# A minibinder against the chaperone SycN

The target was SycN, a type III secretion chaperone from Pseudomonas. Its binding site spanned a β-sheet, the sheet's exposed edge, and neighboring loops and helices.

Target sequence: MRWVDEALVQFCQSQGVSVSAPVADLIQLEFQAWTLHLERHARSLTLWVALELPWHMHYQALNRALALTYSRTGPGLPLRCGWVRDNGLLLFITLGERRVTVPVLEEARRTLSRAREAVLAP

Starting binder sequence: MIKLVTDEDDLSPEAKRDRAAFRKYRELMELAENDPNIDPEELRGPIDPSTVKSATPETREAIERIIF

The two are predicted to dock like this:
Amino acid sequence: MRWVDEALVQFCQSQGVSVSAPVADLIQLEFQAWTLHLERHARSLTLWVALELPWHMHYQALNRALALTYSRTGPGLPLRCGWVRDNGLLLFITLGERRVTVPVLEEARRTLSRAREAVLAP
Amino acid sequence: MIKLVTDEDDLSPEAKRDRAAFRKYRELMELAENDPNIDPEELRGPIDPSTVKSATPETREAIERIIF
């Protein structure tokens, strides 16, 4: 859908970087403390972050991530989590293509940032 | 300062590992969501051992390979 390209271009520009349309299926934004990944699929876009965790934090991080995914937190974007052996915790938001707008992308970024901080808190 | 990467070949080794892990997890989730033995609600968070036992053989093999 062409408006997804437009939203991604504008979103990246709002973060201070430029991309050209047609936008690649892979976008990685490296912020100072974390990396945001955006990956486009046929009819959806997923924003995600990977958390590499010290061994002693795995149980706590999983419990916090689970609570964030099942509670009413934030503005209602569908936050999910996953675990991959040998890689750690994934936090992600998948948006159907019709929901991909700049305000929603900005809220997804904020949601993932806040979720990451909550999971990693001492 | 924000660094942009849009070419898979320019990803750091860590980013390549993370992306590979995410893609494996996404493939697993597609299998699990289409598995008639798995309630979609069980897939909101980390996959439970009881979900593994009820899954079809294809989905169970993938769960054991990727998650466990």

The 68-residue binder paired a short strand with the sheet's edge, laid its first helix across the sheet's face, and reached further with a long loop and its C-terminus. Every structure and effect here came from a prediction model, with no binding measured. Each variant was built on, and compared with, the template, meaning the best design up to that point.

## The first helix and the C-terminus

The first variant was E14K/I66V. Binder E14, in the first helix, had no lasting contact, while I66, in the last helix, leaned on target V84 and made a backbone hydrogen bond with target R85. Predicted binding was improved, and this became the template. V66 kept both interactions and K14 grazed target E52, although binder R44 left target Y70. A positive charge may suit the vicinity of E52, but neither mutation was tested alone.

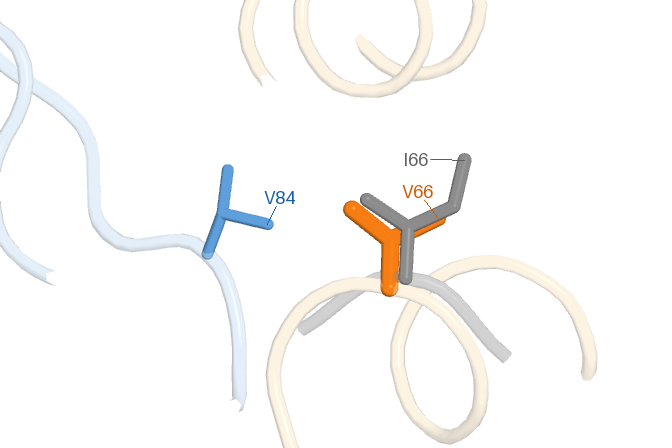
I66V beside target V84, with the old side chain in gray, the new one in orange and target residues in blue. In every panel, a dashed line is a polar contact in that particular model; a bond that most other predictions lack is treated as absent in the text.

R19Q/R65L replaced two binder arginines. R19, in the first helix, formed a salt bridge with target E39 and lay against target W48; R65, in the last helix, only brushed target R85. The variant ranked far lower and could not be placed reliably on the target. Glutamine cannot form a salt bridge, making R19Q the likelier cause, though R65L may have contributed.

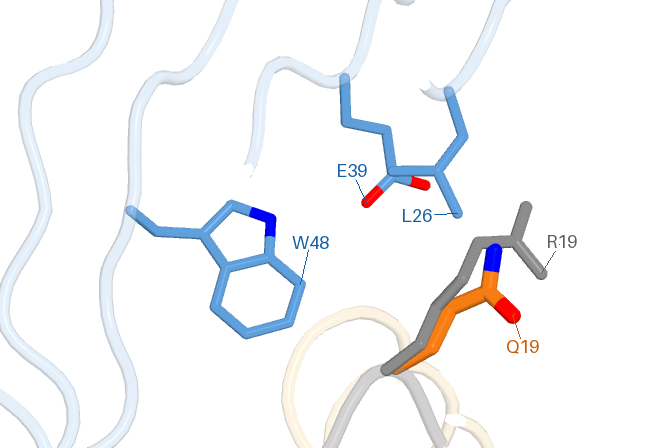
R19Q with target L26, E39 and W48.

In E8L/R17N, both original residues were peripheral: loop residue E8 skimmed target L26, and helix residue R17 skimmed target N87. This was a poorer predicted binder. L8 settled against L26 and N17 stayed marginal, but binder D18 lost its hydrogen bond to N87. That loss may have outweighed the added hydrophobic contact.

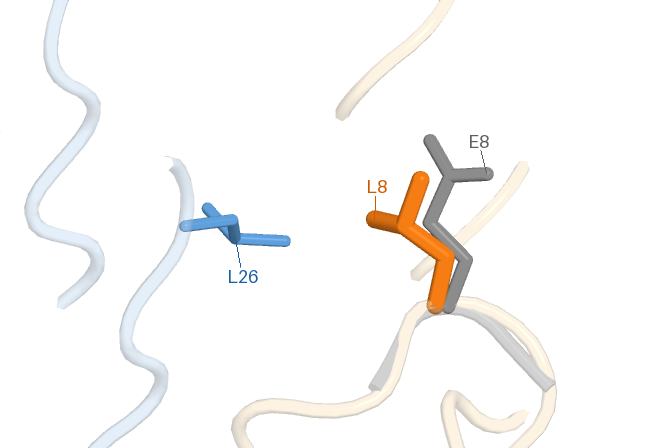
E8L next to target L26.

## Around the edge of the sheet

I2V/L11E altered two hydrophobic loop residues flanking the binder's strand. I2 nestled among target Q15, V17, L29 and F31, and L11 rested on target L26 and Q28. Predicted binding was sharply reduced, and no dependable pose emerged. Placing a charge against L26 was plausibly costly, though the smaller valine could share the blame.

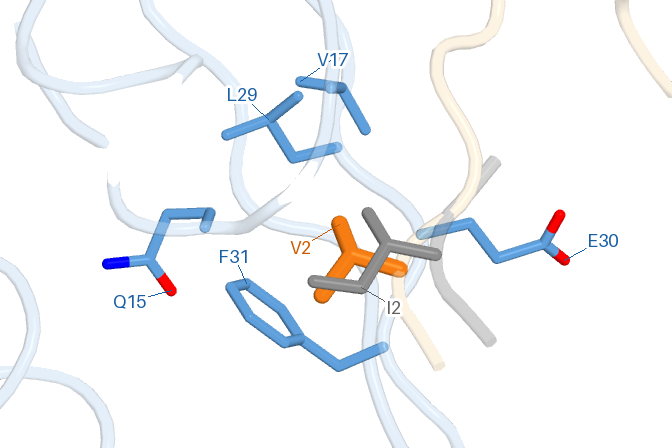
I2V among target Q15, V17, L29 and F31.

A15S/E42Q changed A15, a helix residue just within reach of target Q28, and E42, a loop residue without a regular partner. Predicted binding was unchanged. S15 hydrogen-bonded to Q28, but binder V5 lost its side-chain contact there, perhaps an even trade. Q42 remained free, while target R72 gained a salt bridge with binder E41 and an unfavorable neighbor in binder R44.

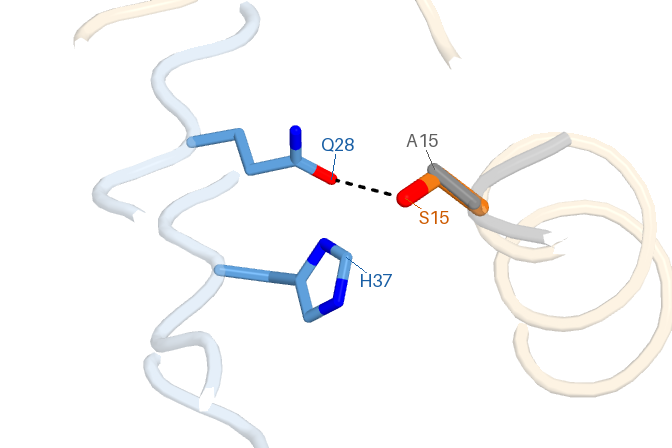
A15S near target Q28 and H37.

A15S/R65E combined the same mutation near target Q28 with a charge reversal at R65, which lightly touched target R85. It ranked about level with the template. Again S15 bonded to Q28 as V5 lost contact, and E65 hydrogen-bonded to R85 through its backbone. New hydrogen bonds may bring little at exposed sites, where water competes for them.

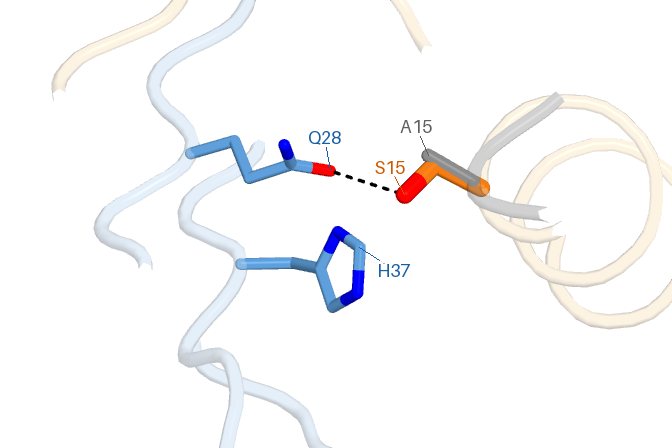
A15S, from the A15S/R65E variant, beside target Q28 and H37.

L4G/L11A shortened two leucines: L4, on the binder's strand against target V17 and V19, and L11, against target L26 and Q28. The result was a much poorer predicted binder whose position on the target was uncertain. Both mutations removed hydrophobic surface, and glycine also tends to destabilize strands. Either could have loosened the hold on the sheet's edge.

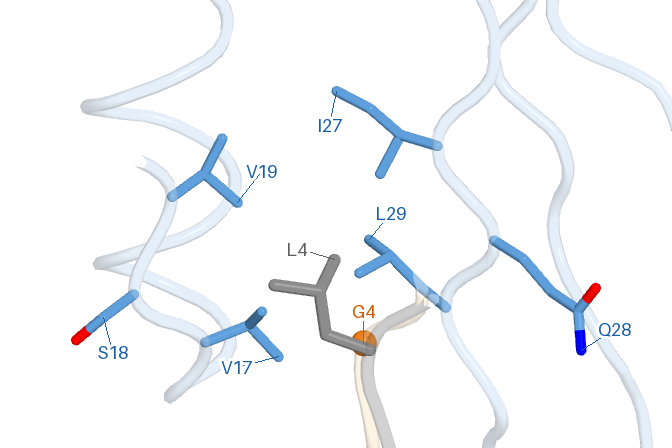
L4G with target V17, V19 and the stretch from I27 to L29.

I2V/D18R revisited I2, in its pocket of target Q15, V17, L29 and F31. Its partner mutation replaced helix residue D18, which lay on target W48 and A50 and hydrogen-bonded to N87. The pair was predicted to weaken binding. V2 lost only Q15, and R18 kept W48 and A50 but not the N87 bond. Binder V5, R19 and F22 also shed contacts, perhaps disturbed by the long arginine. Because a pose survived with V2, L11E looked the likelier cause of the earlier I2V/L11E result.

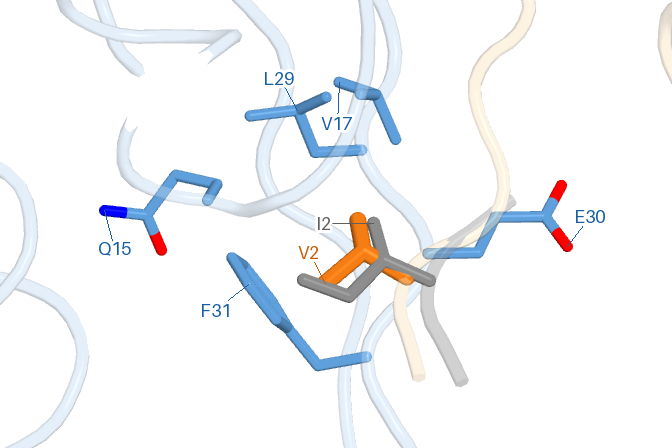
I2V, from the I2V/D18R variant, with target Q15, V17, L29 and F31.

## The C-terminus and the long loop

R65M/V66F changed the last helix, where R65 brushed target R85 and V66 both contacted target V84 and bonded to the R85 backbone. Predicted binding was reduced. M65 stayed marginal, and F66 still met V84 but lost the backbone bond; binder D18 also let go of target N87. The ring may have been too bulky to let the backbones approach.

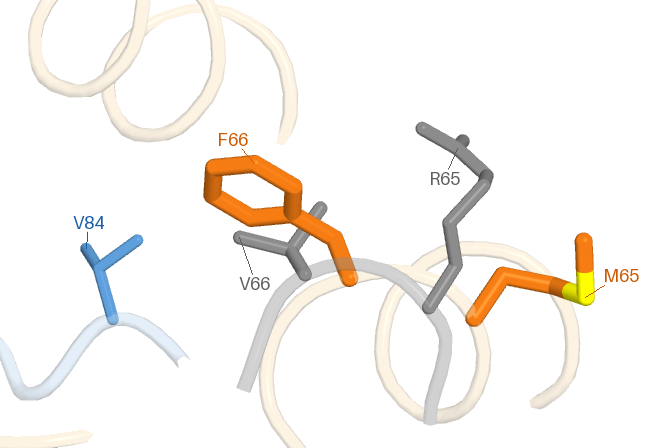
V66F and R65M near target V84.

D7N/F68A touched both ends of the binder. Loop residue D7 grazed target L26, and the terminal F68 hydrogen-bonded through its backbone to target R85. This variant ranked lower. Both replacements kept those contacts and binder R44 regained target Y70, but the bonds from V66 to R85 and from D18 to target N87 disappeared. The phenylalanine may have helped position the binder's tail.

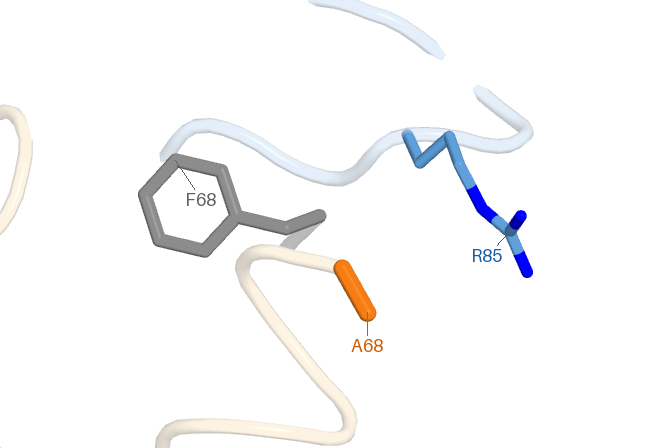
F68A beside target R85.

Next came L43V/R65E. L43, in the long loop, bonded through its backbone to target R80, while R65 was at the fringe of target R85. Predicted binding stayed about the same. V43 preserved the R80 bond, as might be expected of a backbone interaction, and E65 again made a backbone bond to R85.

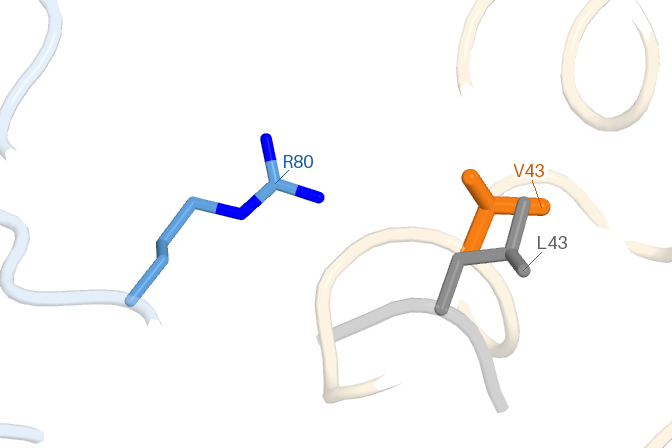
L43V beside target R80.

A15H/F68N enlarged A15, at the margin of target Q28, and replaced F68, whose backbone bonded to target R85. It was a poorer predicted binder. H15 hydrogen-bonded to Q28 and reached target E30, T35 and H37, and the long loop's contacts shifted. However, N68 disengaged, and the bonds from V66 to R85 and from D18 to target N87 were lost. Both variants lacking F68 lost these same bonds, supporting a structural role for its ring.

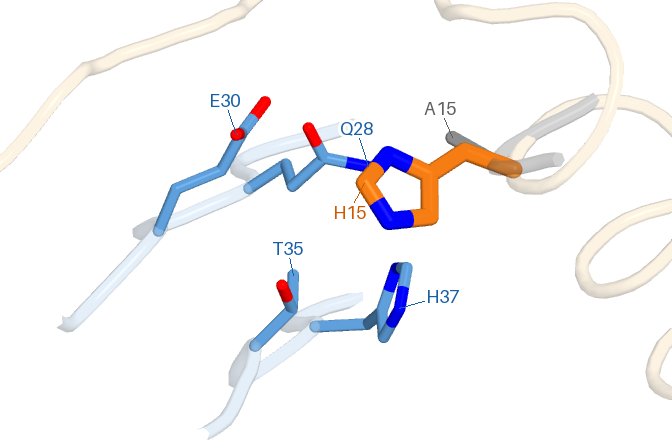
A15H among target Q28, E30, T35 and H37.

I47P/R65E paired a mutation at I47, a loop residue with no persistent target contact, with the charge reversal at R65, next to target R85. Predicted binding was greatly improved, and the variant became the template. P47 itself stayed clear of the target, and E65 made its backbone bond to R85. Elsewhere, binder Y25 gained contact with target W83, R44 with target Y70, and P46 with target G82. Since the earlier R65E variants were neutral, proline probably mattered, perhaps by stiffening the loop in a useful shape. It was never tested without R65E, however.

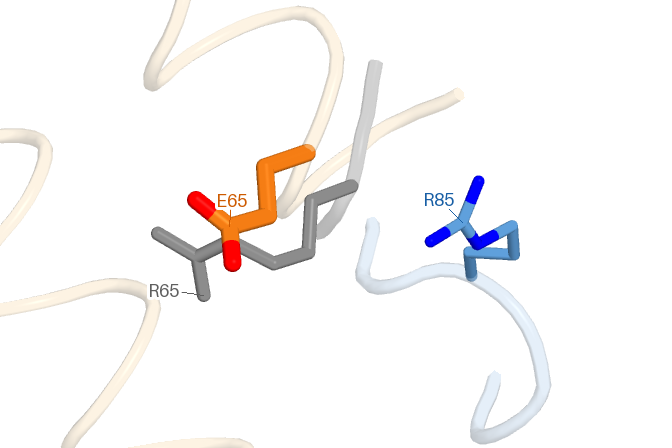
R65E beside target R85.

## The face of the sheet and its margins

K3F/F22W altered strand residue K3, which lay against target E30 and paired with its backbone, and helix residue F22, seated on target T46, W48 and F92. The variant ranked far below the new template. F3 still touched E30 but lost the backbone bond. W22 kept its seat, added target L90 and hydrogen-bonded to target E39, and other new contacts formed along the helix. Meanwhile binder I2, V5 and D18 lost contacts. The larger ring may have shifted the helix, or F3 may have upset the strand pairing.

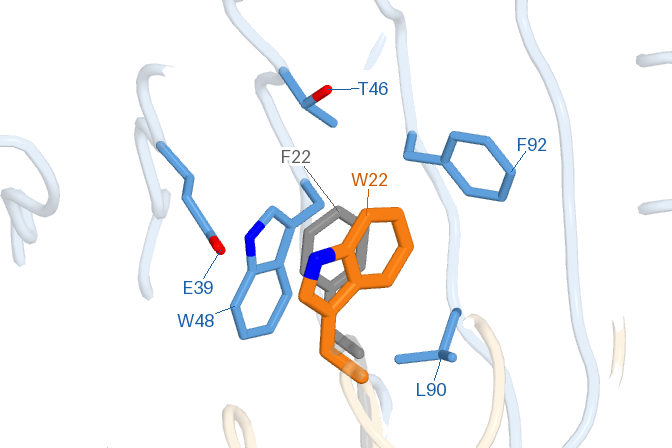
F22W with target E39, T46, W48, L90 and F92.

R26F/P46A replaced helix residue R26, which lay against target H41 and hydrogen-bonded to it, and loop residue P46, tucked among target L62, C81, G82 and W83. Predicted binding was heavily reduced. F26 touched H41 without the bond, and A46 lost lasting contact altogether. Binder E41 took over from E33 as the salt-bridge partner of target R80, while F22 and Y25 lost their contacts with target F92 and W83, respectively. Removing proline probably unseated the loop, though the lost H41 bond could also have counted.

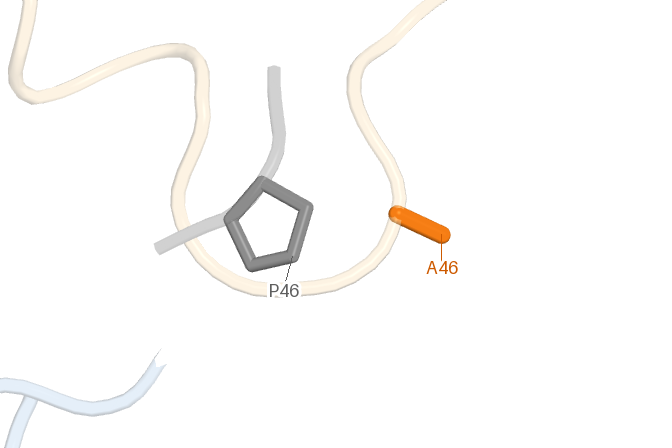
P46A, with the old binder laid onto the new pose and no target residue close enough to draw.

L11F/D18E enlarged L11, on target L26 and Q28, and lengthened D18, which lay on target W48 and A50 and bonded to N87. These mutations were predicted to weaken binding substantially. F11 kept its partners, but E18 bonded to target H37 instead of N87 and sat near the like-charged target E52. The strand's contacts shifted, and binder R19 lost its salt bridge with target E39. Both D18 replacements gave up N87, suggesting that aspartate's short reach suited this spot, although neither was isolated.

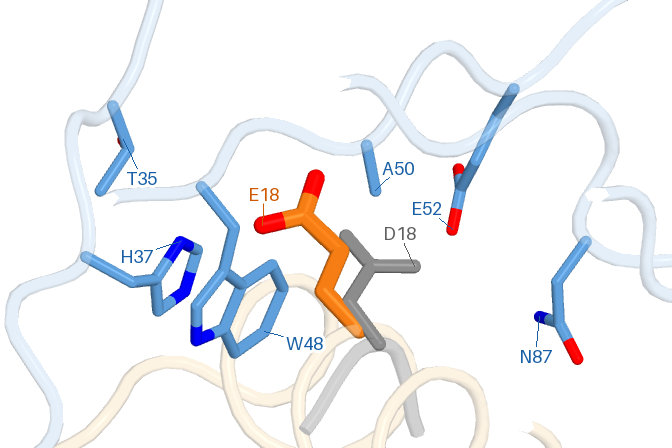
D18E with target H37, W48, A50, E52 and N87.

R44D/G45L changed neighbors in the long loop. R44 lay along target T69 and Y70, near the like-charged R72, and bonded to the backbones of T69 and C81; G45 only skimmed target L66 and C81. This was a far poorer predicted binder. D44 formed a salt bridge with target R80, while L45 contacted target L62, A65 and L66 and took over the C81 bond. The hold on T69 and Y70 vanished, and binder F22, R23 and Y25 lost interactions. The loop seemingly rearranged at the first helix's expense.

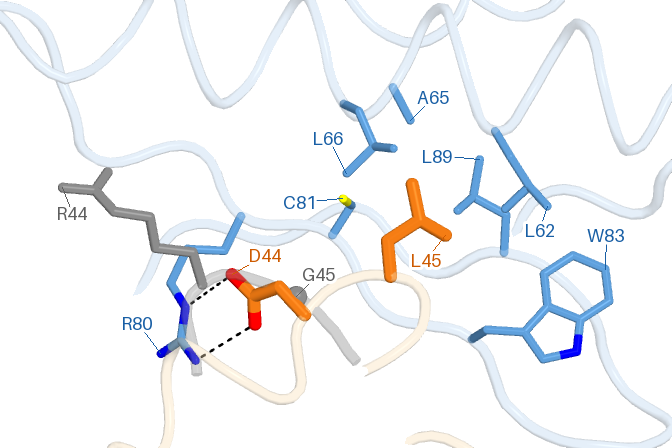
R44D and G45L near target L62, L66, R80 and C81, with the old binder laid onto the new pose.

M1L/Y25F changed the N-terminal M1, which grazed target E30, and helix residue Y25, which covered target G82, W83, V84, L90 and F92. It ranked much lower. L1 moved into the pocket of target Q15, V17, L29 and F31, largely displacing binder I2, which now paired with the E30 backbone. F25 kept every partner except W83. Either the shifted strand register or the missing hydroxyl could explain the drop.

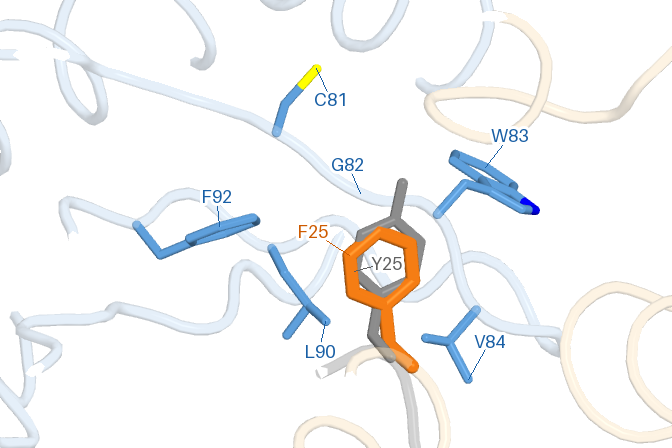
Y25F with target G82, W83, V84, L90 and F92.

## The whole interface

The best design carried E14K/I47P/R65E/I66V. It ranked far above the start, and its interface was predicted with confidence.

Final binder sequence: MIKLVTDEDDLSPKAKRDRAAFRKYRELMELAENDPNIDPEELRGPPDPSTVKSATPETREAIEEVIF

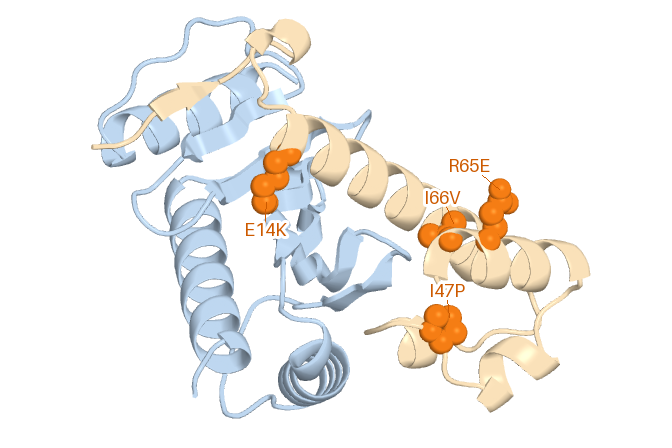
The final complex, with the target in pale blue, the binder in pale orange and side chains that differ from the start as orange spheres.

Because mutations came in pairs, preferences at single positions remained inferences. At the sheet's edge, the predictions favored hydrophobic I2, L4 and L11 around backbone pairing of K3 and V5 with target E30 and Q28. On its face, they favored aromatic F22 and Y25 over target W48, L90 and F92, bordered by a short acidic D18 for target N87 and arginines at 19, 23 and 26 for target E39 and H41.

In the long loop, they favored R44 against target T69 and Y70, a glycine at 45, and prolines at 46 and 47. At the C-terminus, they favored a compact V66 on target V84, an aromatic F68 and backbone bonds to target R85, with glutamate at 65 in the best design.

The predictions argued against shrinking or charging the leucines at the sheet's edge, enlarging well-seated residues, and adding contacts at the cost of existing ones.